Engineer: The target is a bacterial DUF493 domain-containing protein: MDEKKLNQLKAVLDETMEWPSPYVFKFIVPVDQKESLIALVGDADVSFRPSKKGNYMSITVKKHLQSSEDVITIYLRVSSIEGIISL

The starting binder is a nanobody, numbered sequentially rather than by an antibody scheme: QVQLVESGGGLVQPGGSLRLSCAASGITIDDAYMGWYRQAPGKQRELVARSHTGGSPTYADSVKGRFTISRDNDKSTVYLQMNSLKPEDTAVYYCNILSIRGGYRYVYHSWGQGTQVTVSS

Predicted structure:
Amino acid sequence: MDEKKLNQLKAVLDETMEWPSPYVFKFIVPVDQKESLIALVGDADVSFRPSKKGNYMSITVKKHLQSSEDVITIYLRVSSIEGIISL
Amino acid sequence: QVQLVESGGGLVQPGGSLRLSCAASGITIDDAYMGWYRQAPGKQRELVARSHTGGSPTYADSVKGRFTISRDNDKSTVYLQMNSLKPEDTAVYYCNILSIRGGYRYVYHSWGQGTQVTVSS
Repeated sequence: MDEKKLNQLKAVLDETMEWPSPYVFKFIVPVDQKESLIALVGDADVSFRPSKKGNYMSITVKKHLQSSEDVITIYLRVSSIEGIISL
Repeated sequence: QVQLVESGGGLVQPGGSLRLSCAASGITIDDAYMGWYRQAPGKQRELVARSHTGGSPTYADSVKGRFTISRDNDKSTVYLQMNSLKPEDTAVYYCNILSIRGGYRYVYHSWGQGTQVTVSS
């Protein structure tokens, strides 16, 4: 987790985005963490694609957010998942 | 080396149509937020329309039903179709890109040079 980079993202989102807005997250998680991710992102349109070897899943989360702080909150929540990669 | 080039502006009569294009080079737009903003003389720049591959576009209330944003990711190009144009649509229209990659680690944000749209009889 790089808090400096997250703060930089928040500043750019505050400058450029109009809220509320649809927002898209992309993650890679170990297969056994799928349900953990779903629980942490909350109400969202979630799609999954397994890796070629099947050990990981590529996950796209489409969520209607109210602010840049909601974006940061999602990243902070999912950071608890061991092995997660944010794309 | 990222460049945004707007085209398609011009002079049109009320009720007419124009199609703006914004071609991006040096960057892919597949996962980028692409938007059109406009600024009339003496006014603040305002959002007109914004597109992302993963969701429905958003529009300013003043253009809903008249303007349509679309994109061609293979050509790295975003379009704004403007129908039923009104004098109050007169402005410089700017293309904007917000590209966020590696989650939050790589952020690119930039504006195009602008293209003038004038709606006048």

Where do they meet?

Analyst: The binder's CDR3 lies along the target's helical Lys5, Leu9, Val12 and Tyr75, reaching its terminal Ser86 and Leu87. CDR1 and CDR2 meet target Met17 and the strand residues Tyr23, Val24, Lys26 and Lys62. All structures and binding outcomes here are computational predictions from a model that scores the interface, not measurements.

Engineer: What happens with binder substitutions Gly54 to Asn, Arg105 to Phe and Val107 to Phe?

Analyst: The design scores below the start. Originally, the backbones at 54 and 105 hydrogen-bond to target Lys62 and Lys5, and Val107 rests on target Leu9 and Val12. Two new rings might crowd that helix, but the variant has no reliable pose to check.

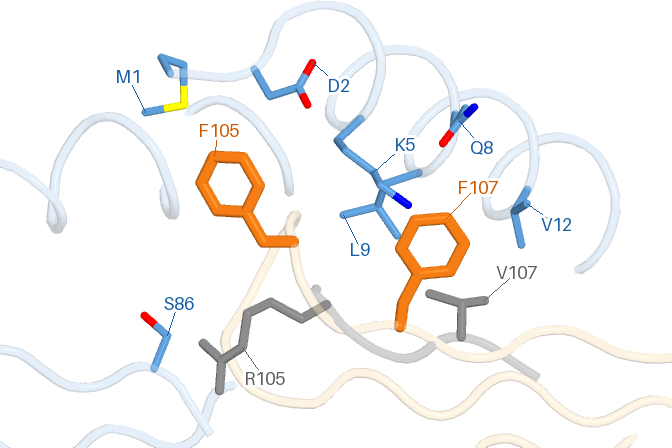
Val107 to Phe and Arg105 to Phe near target Lys5, Leu9 and Val12, with old side chains gray, new ones orange and target residues blue. These views use one predicted model apiece and draw its polar contacts as dashes; the discussion ignores those that don't recur across predictions.

Engineer: And Gly103 to Ala alone?

Analyst: Predicted affinity is lower. Gly103 makes backbone hydrogen bonds with target Tyr75, Ser86 and Leu87. A methyl group may disturb that arrangement while adding little packing, though alanine's placement is uncertain.

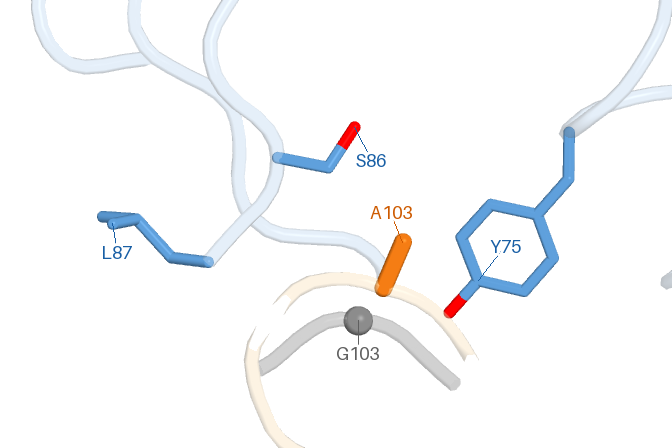
Gly103 to Ala beside target Tyr75, Ser86 and Leu87.

Engineer: How about Gly54 to Ser, Ile100 to Met and Gly102 to Lys?

Analyst: That design scores far below the start. It replaces the branched side chain sitting on target Leu9 and Tyr23, and two glycines that may let their loops turn tightly. With no dependable pose, the cause stays open.

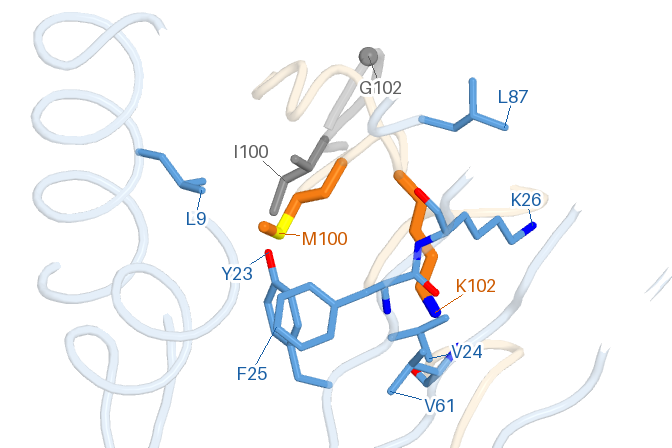
Ile100 to Met and Gly102 to Lys, laid onto the earlier pose near target Leu9, Tyr23 and Leu87.

Engineer: What do Gly55 to Leu, Gly103 to Phe and Tyr104 to Trp do?

Analyst: They are expected to enhance affinity, and this design becomes the current lead. Position 55 had no stable contact, whereas leucine covers target Pro22, Val24 and Lys62. Phe103 trades glycine's backbone bonds for packing against target Phe27, Tyr75, Val78, Ser79, Ile84 and Ser86, while binder Gly102 now bonds to Ser86. Trp104 keeps target Leu6 and Tyr75, loses the bond to Asp2, and reaches Leu76 and Ser79. Burying more nonpolar surface plausibly helps, but no single substitution can take the credit.

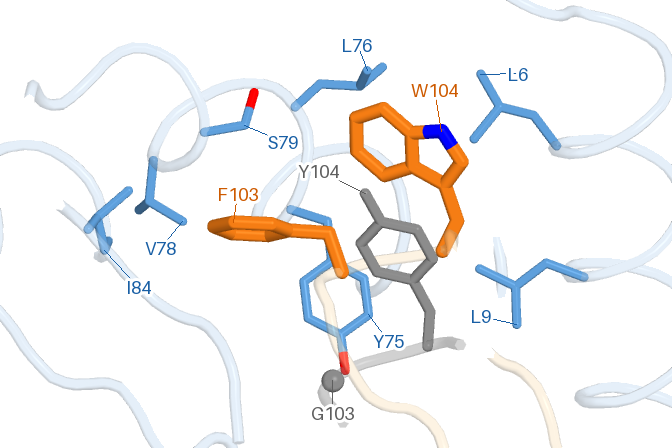
Tyr104 to Trp and Gly103 to Phe among target Leu6, Tyr75, Leu76, Val78 and Ile84.

Engineer: From there, what about Arg50 to Lys, Leu55 to Tyr and Phe103 to Ile?

Analyst: The design is far inferior by the score. In the lead, Arg50 lies against target Met17 and hydrogen-bonds to Ser21, while Leu55 and Phe103 cover nonpolar patches. Isoleucine may fill the ring's space poorly, but the new contacts cannot be trusted.

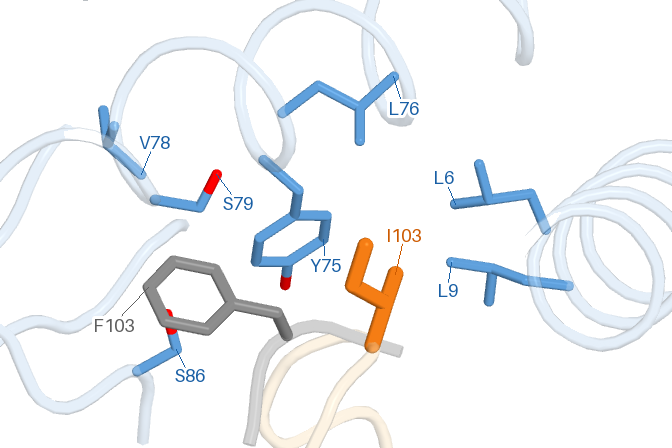
Phe103 to Ile near target Tyr75, Val78 and Ser79.

Engineer: And Gly54 to Arg, Leu55 to Thr and Arg105 to Leu?

Analyst: It underperforms badly in silico, with no settled pose. Arg105 only grazes target Lys5 in the lead. Threonine offers less nonpolar surface for target Pro22 and Val24, and Arg54 would bring positive charge near target Lys62, so either might contribute.

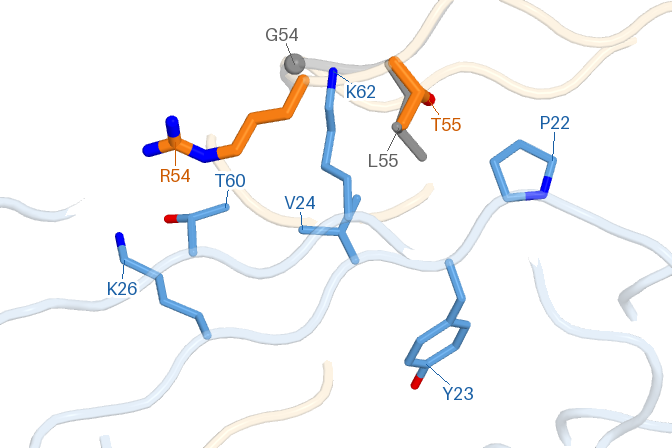
Gly54 to Arg and Leu55 to Thr near target Pro22, Val24, Lys26 and Lys62.

Engineer: How do Leu55 to Arg, Asn96 to Gly and Arg105 to His fare?

Analyst: Predicted affinity is much lower. Asn96 and Arg105 hardly meet the target, so the clearest concern is replacing leucine's packing with a positive charge beside target Lys62. That is inference, since the complex is not confidently modelled.

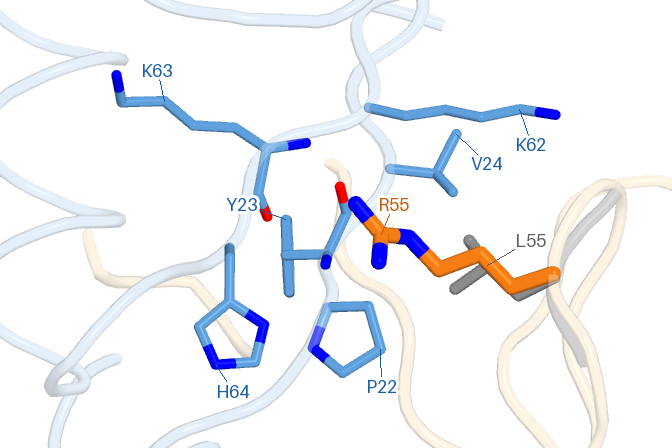
Leu55 to Arg, laid onto the earlier pose near target Pro22, Val24 and Lys62.

Engineer: What about Gly54 to Tyr, Ile100 to Pro and Phe103 to Leu?

Analyst: This design scores below the current lead. Tyr54 adds packing on target Val24 and Thr60 and a hydrogen bond to Lys26. But Pro100 only brushes the target where isoleucine sat against Leu9, Leu13 and Tyr75, and Leu103 holds none of phenylalanine's contacts steadily. The CDR3 losses appear to outweigh the CDR2 gains.

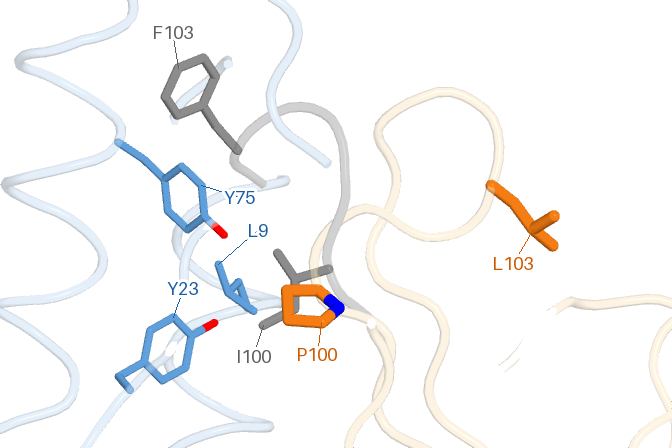
Phe103 to Leu and Ile100 to Pro near target Leu9, Tyr23 and Tyr75, with the old binder laid onto the new pose.

Engineer: And Tyr33 to Leu, Arg50 to Gln and Leu55 to His?

Analyst: They are expected to reduce affinity sharply. Tyr33 and Arg50 both contact target Met17, and Tyr33 also meets Tyr23 and bonds to Val24's backbone. Shortening both while making 55 more polar could loosen this whole side, though no convincing pose emerges.

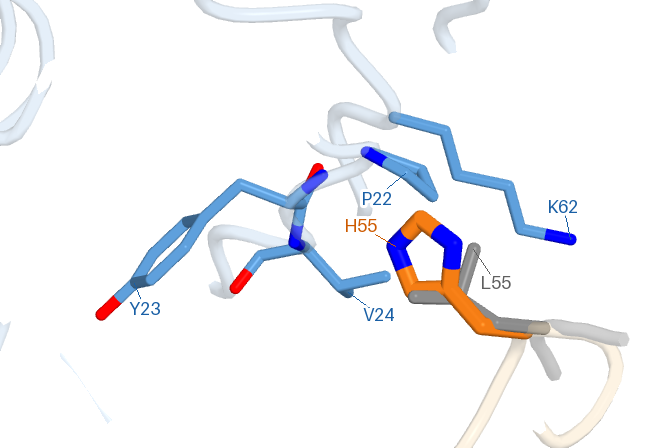
Leu55 to His beside target Pro22, Val24 and Lys62.

Engineer: What comes of Phe103 to Gly, Trp104 to Tyr and Arg105 to Glu?

Analyst: The score is essentially unchanged, so the lead stays. Phenylalanine's packing goes, but Gly103 recovers backbone bonds with target Ser86 and Leu87, and Tyr104 regains its bond to target Asp2. Glu105 lies against target Lys5 and bonds to it through the backbone. The loop seems to have two comparable arrangements, although glutamate may be offsetting a loss.

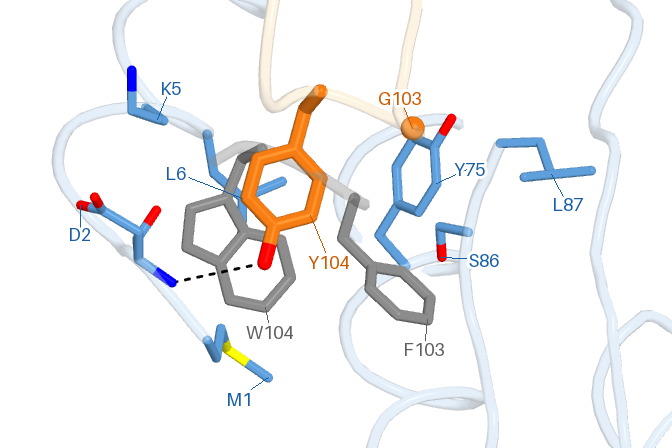
Trp104 to Tyr and Phe103 to Gly near target Asp2, Lys5, Tyr75, Ser86 and Leu87.

Engineer: How about Tyr33 to Gly, Leu98 to Val and His109 to Lys?

Analyst: The design falls far below the current lead in score. Glycine removes the ring against target Met17 and Tyr23, valine shortens the reach toward target Val12, and lysine replaces a ring lying on target Val12, Glu15 and Thr16. Lost packing is plausible, but the pose is too uncertain to confirm it.

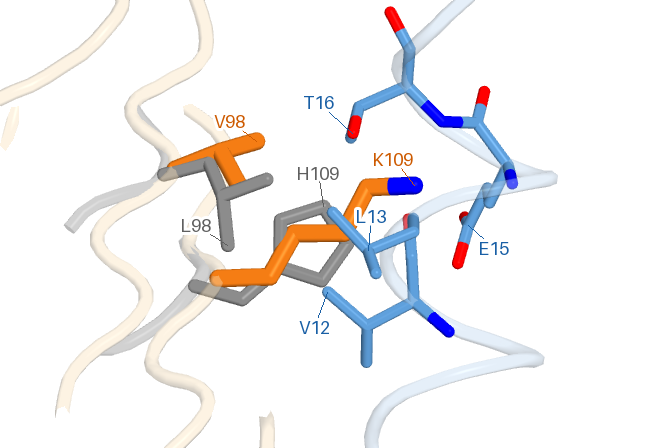
His109 to Lys and Leu98 to Val, laid onto the earlier pose near target Val12, Glu15 and Thr16.

Engineer: And Tyr33 to Trp alone?

Analyst: Predicted affinity is much higher, making this the current lead. Tryptophan sits against target Met17 and Tyr23, as tyrosine did, but gives up the hydrogen bond to Val24's backbone. The gain belongs to this one substitution, yet the contacts alone don't explain it. The broader ring may simply cover those residues better.

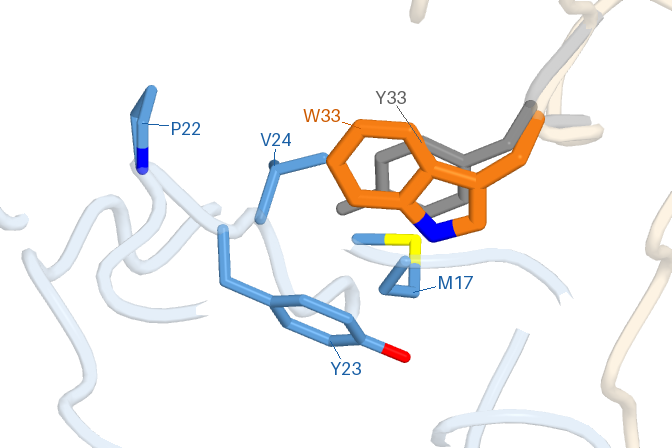
Tyr33 to Trp beside target Met17, Tyr23 and Val24.

Engineer: What about Arg50 to Lys, Gly102 to Ser and Phe103 to Ser?

Analyst: That design is greatly inferior by the score. Lys50 keeps target Met17 and adds a bond to Thr16, while Ser102 preserves the backbone bond to target Ser86. Ser103 also bonds to Ser86, but of phenylalanine's packing partners it retains only Tyr75, and binder Trp104 loses target Leu76. The new polar contacts apparently cannot replace that nonpolar burial.

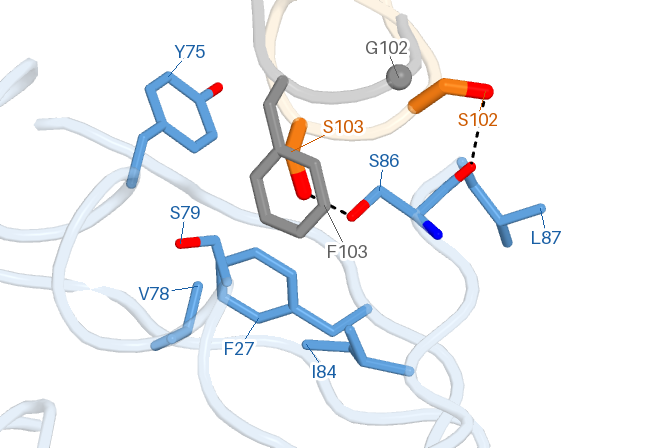
Phe103 to Ser and Gly102 to Ser near target Phe27, Tyr75, Val78 and Ser86.

Engineer: And Trp33 to Tyr, Thr53 to Pro and Phe103 to Gly?

Analyst: They are expected to reduce affinity substantially. Tyr33 regains the bond to target Val24 but loses Met17, and position 53 skims Val24 either way. Gly103 exchanges the ring's packing for a backbone bond to target Leu87. Undoing the favorable tryptophan probably accounts for some of the drop.

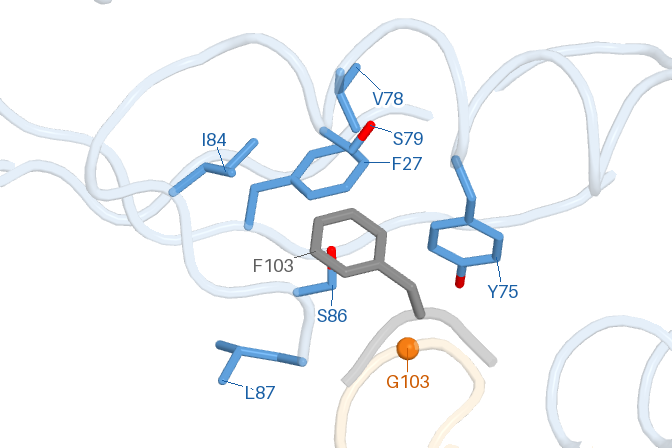
Phe103 to Gly near target Phe27, Tyr75, Ile84 and Leu87.

Engineer: How do Gly54 to Gln, Arg105 to Glu and His109 to Met fare?

Analyst: The design outperforms the current lead in silico and replaces it. Gln54 keeps the backbone bond to target Lys62 and adds packing on Val24. Glu105 forms a salt bridge with target Lys5, where arginine offered a backbone bond and a like charge, though it now sits near the target's negative Asp2. Met109 keeps target Val12 and Thr16 but lets go of Glu15. Charge pairing and packing may both help, and their shares are unresolved.

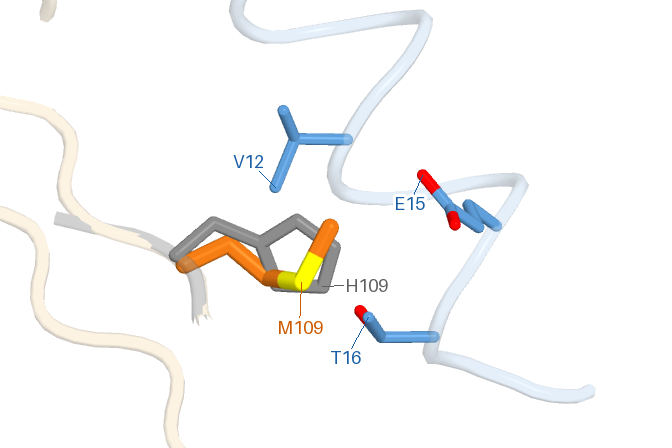
His109 to Met beside target Val12, Glu15 and Thr16.

Engineer: What about Leu55 to Tyr, Asn96 to Ile and Arg101 to Gly?

Analyst: Predicted affinity drops steeply, and the pose is unreliable. Asn96 and Arg101 make only glancing contacts, whereas Leu55 nestles against target Pro22, Tyr23, Val24 and Lys62. Tyrosine may fit poorly there, or the other substitutions may reshape CDR3.

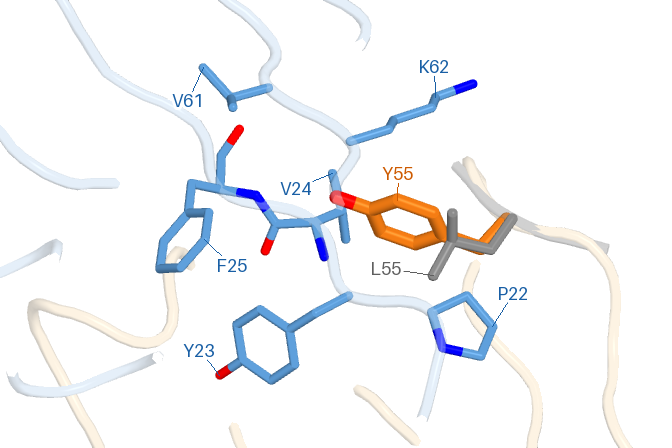
Leu55 to Tyr, laid onto the earlier pose near target Pro22, Tyr23, Val24 and Lys62.

Engineer: And Trp33 to Leu, Leu55 to Met and Gly102 to Tyr?

Analyst: This design scores far below the current lead. It removes the ring on target Met17 and Tyr23, makes 55 more flexible, and adds bulk where the backbone bonds to target Ser86. Without a credible pose, these effects can't be separated.

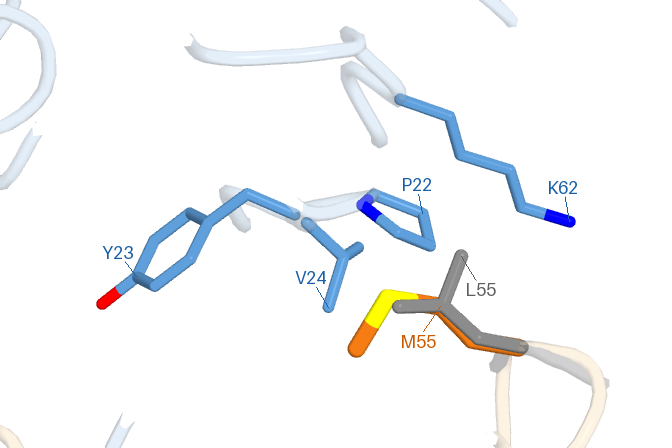
Leu55 to Met, laid onto the earlier pose near target Pro22, Tyr23, Val24 and Lys62.

Engineer: What does Tyr106 to His do?

Analyst: It scores about level with the current lead, which stays. Neither side chain has a lasting target contact, which likely explains the indifference.

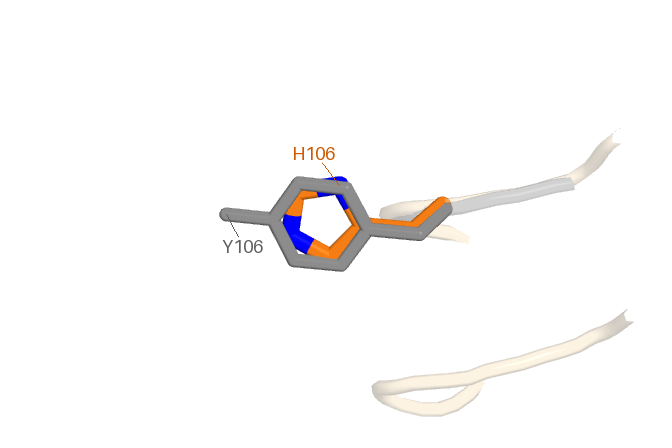
Tyr106 to His, with no target residue close enough to be drawn.

Engineer: Which design is best overall?

Analyst: The one carrying Trp33, Gln54, Leu55, Phe103, Trp104, Glu105 and Met109. It scores far above the start, with a confidently modelled interface.

Its sequence is: QVQLVESGGGLVQPGGSLRLSCAASGITIDDAWMGWYRQAPGKQRELVARSHTQLSPTYADSVKGRFTISRDNDKSTVYLQMNSLKPEDTAVYYCNILSIRGFWEYVYMSWGQGTQVTVSS

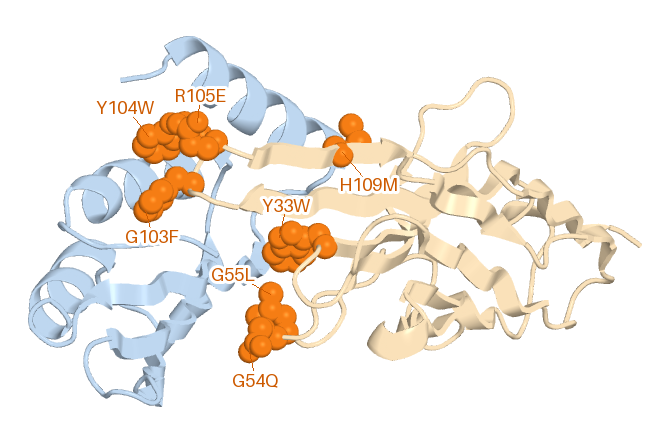
The whole final complex, with the target pale blue, the binder pale orange and side chains that differ from the start as orange spheres.

Engineer: So what does this target want from a binder?

Analyst: The predictions favor broad nonpolar coverage. The clearest preference is tryptophan at binder position 33, against target Met17 and Tyr23. Evidence from combined substitutions supports leucine at 55 on target Pro22 and Val24, and aromatic rings at 103 and 104 around target Tyr75, although Gly103 with Tyr104 scores comparably in one design containing Glu105. Binder Ile100 and Val107 cover target Leu9, and Met109 covers Val12 and Thr16. At the edges, the favored design pairs binder Glu105 with target Lys5 and binder Asp31 with target Lys26, while Gln54 and Gly102 supply backbone bonds.

The predictions argue against alanine in place of Gly103. Less directly, they discourage small or aliphatic residues at 33, replacing Leu55 or Ile100, and exchanging Phe103 for serine, leucine or isoleucine. Hydrogen bonds gained at the cost of nonpolar packing are not expected to improve binding here.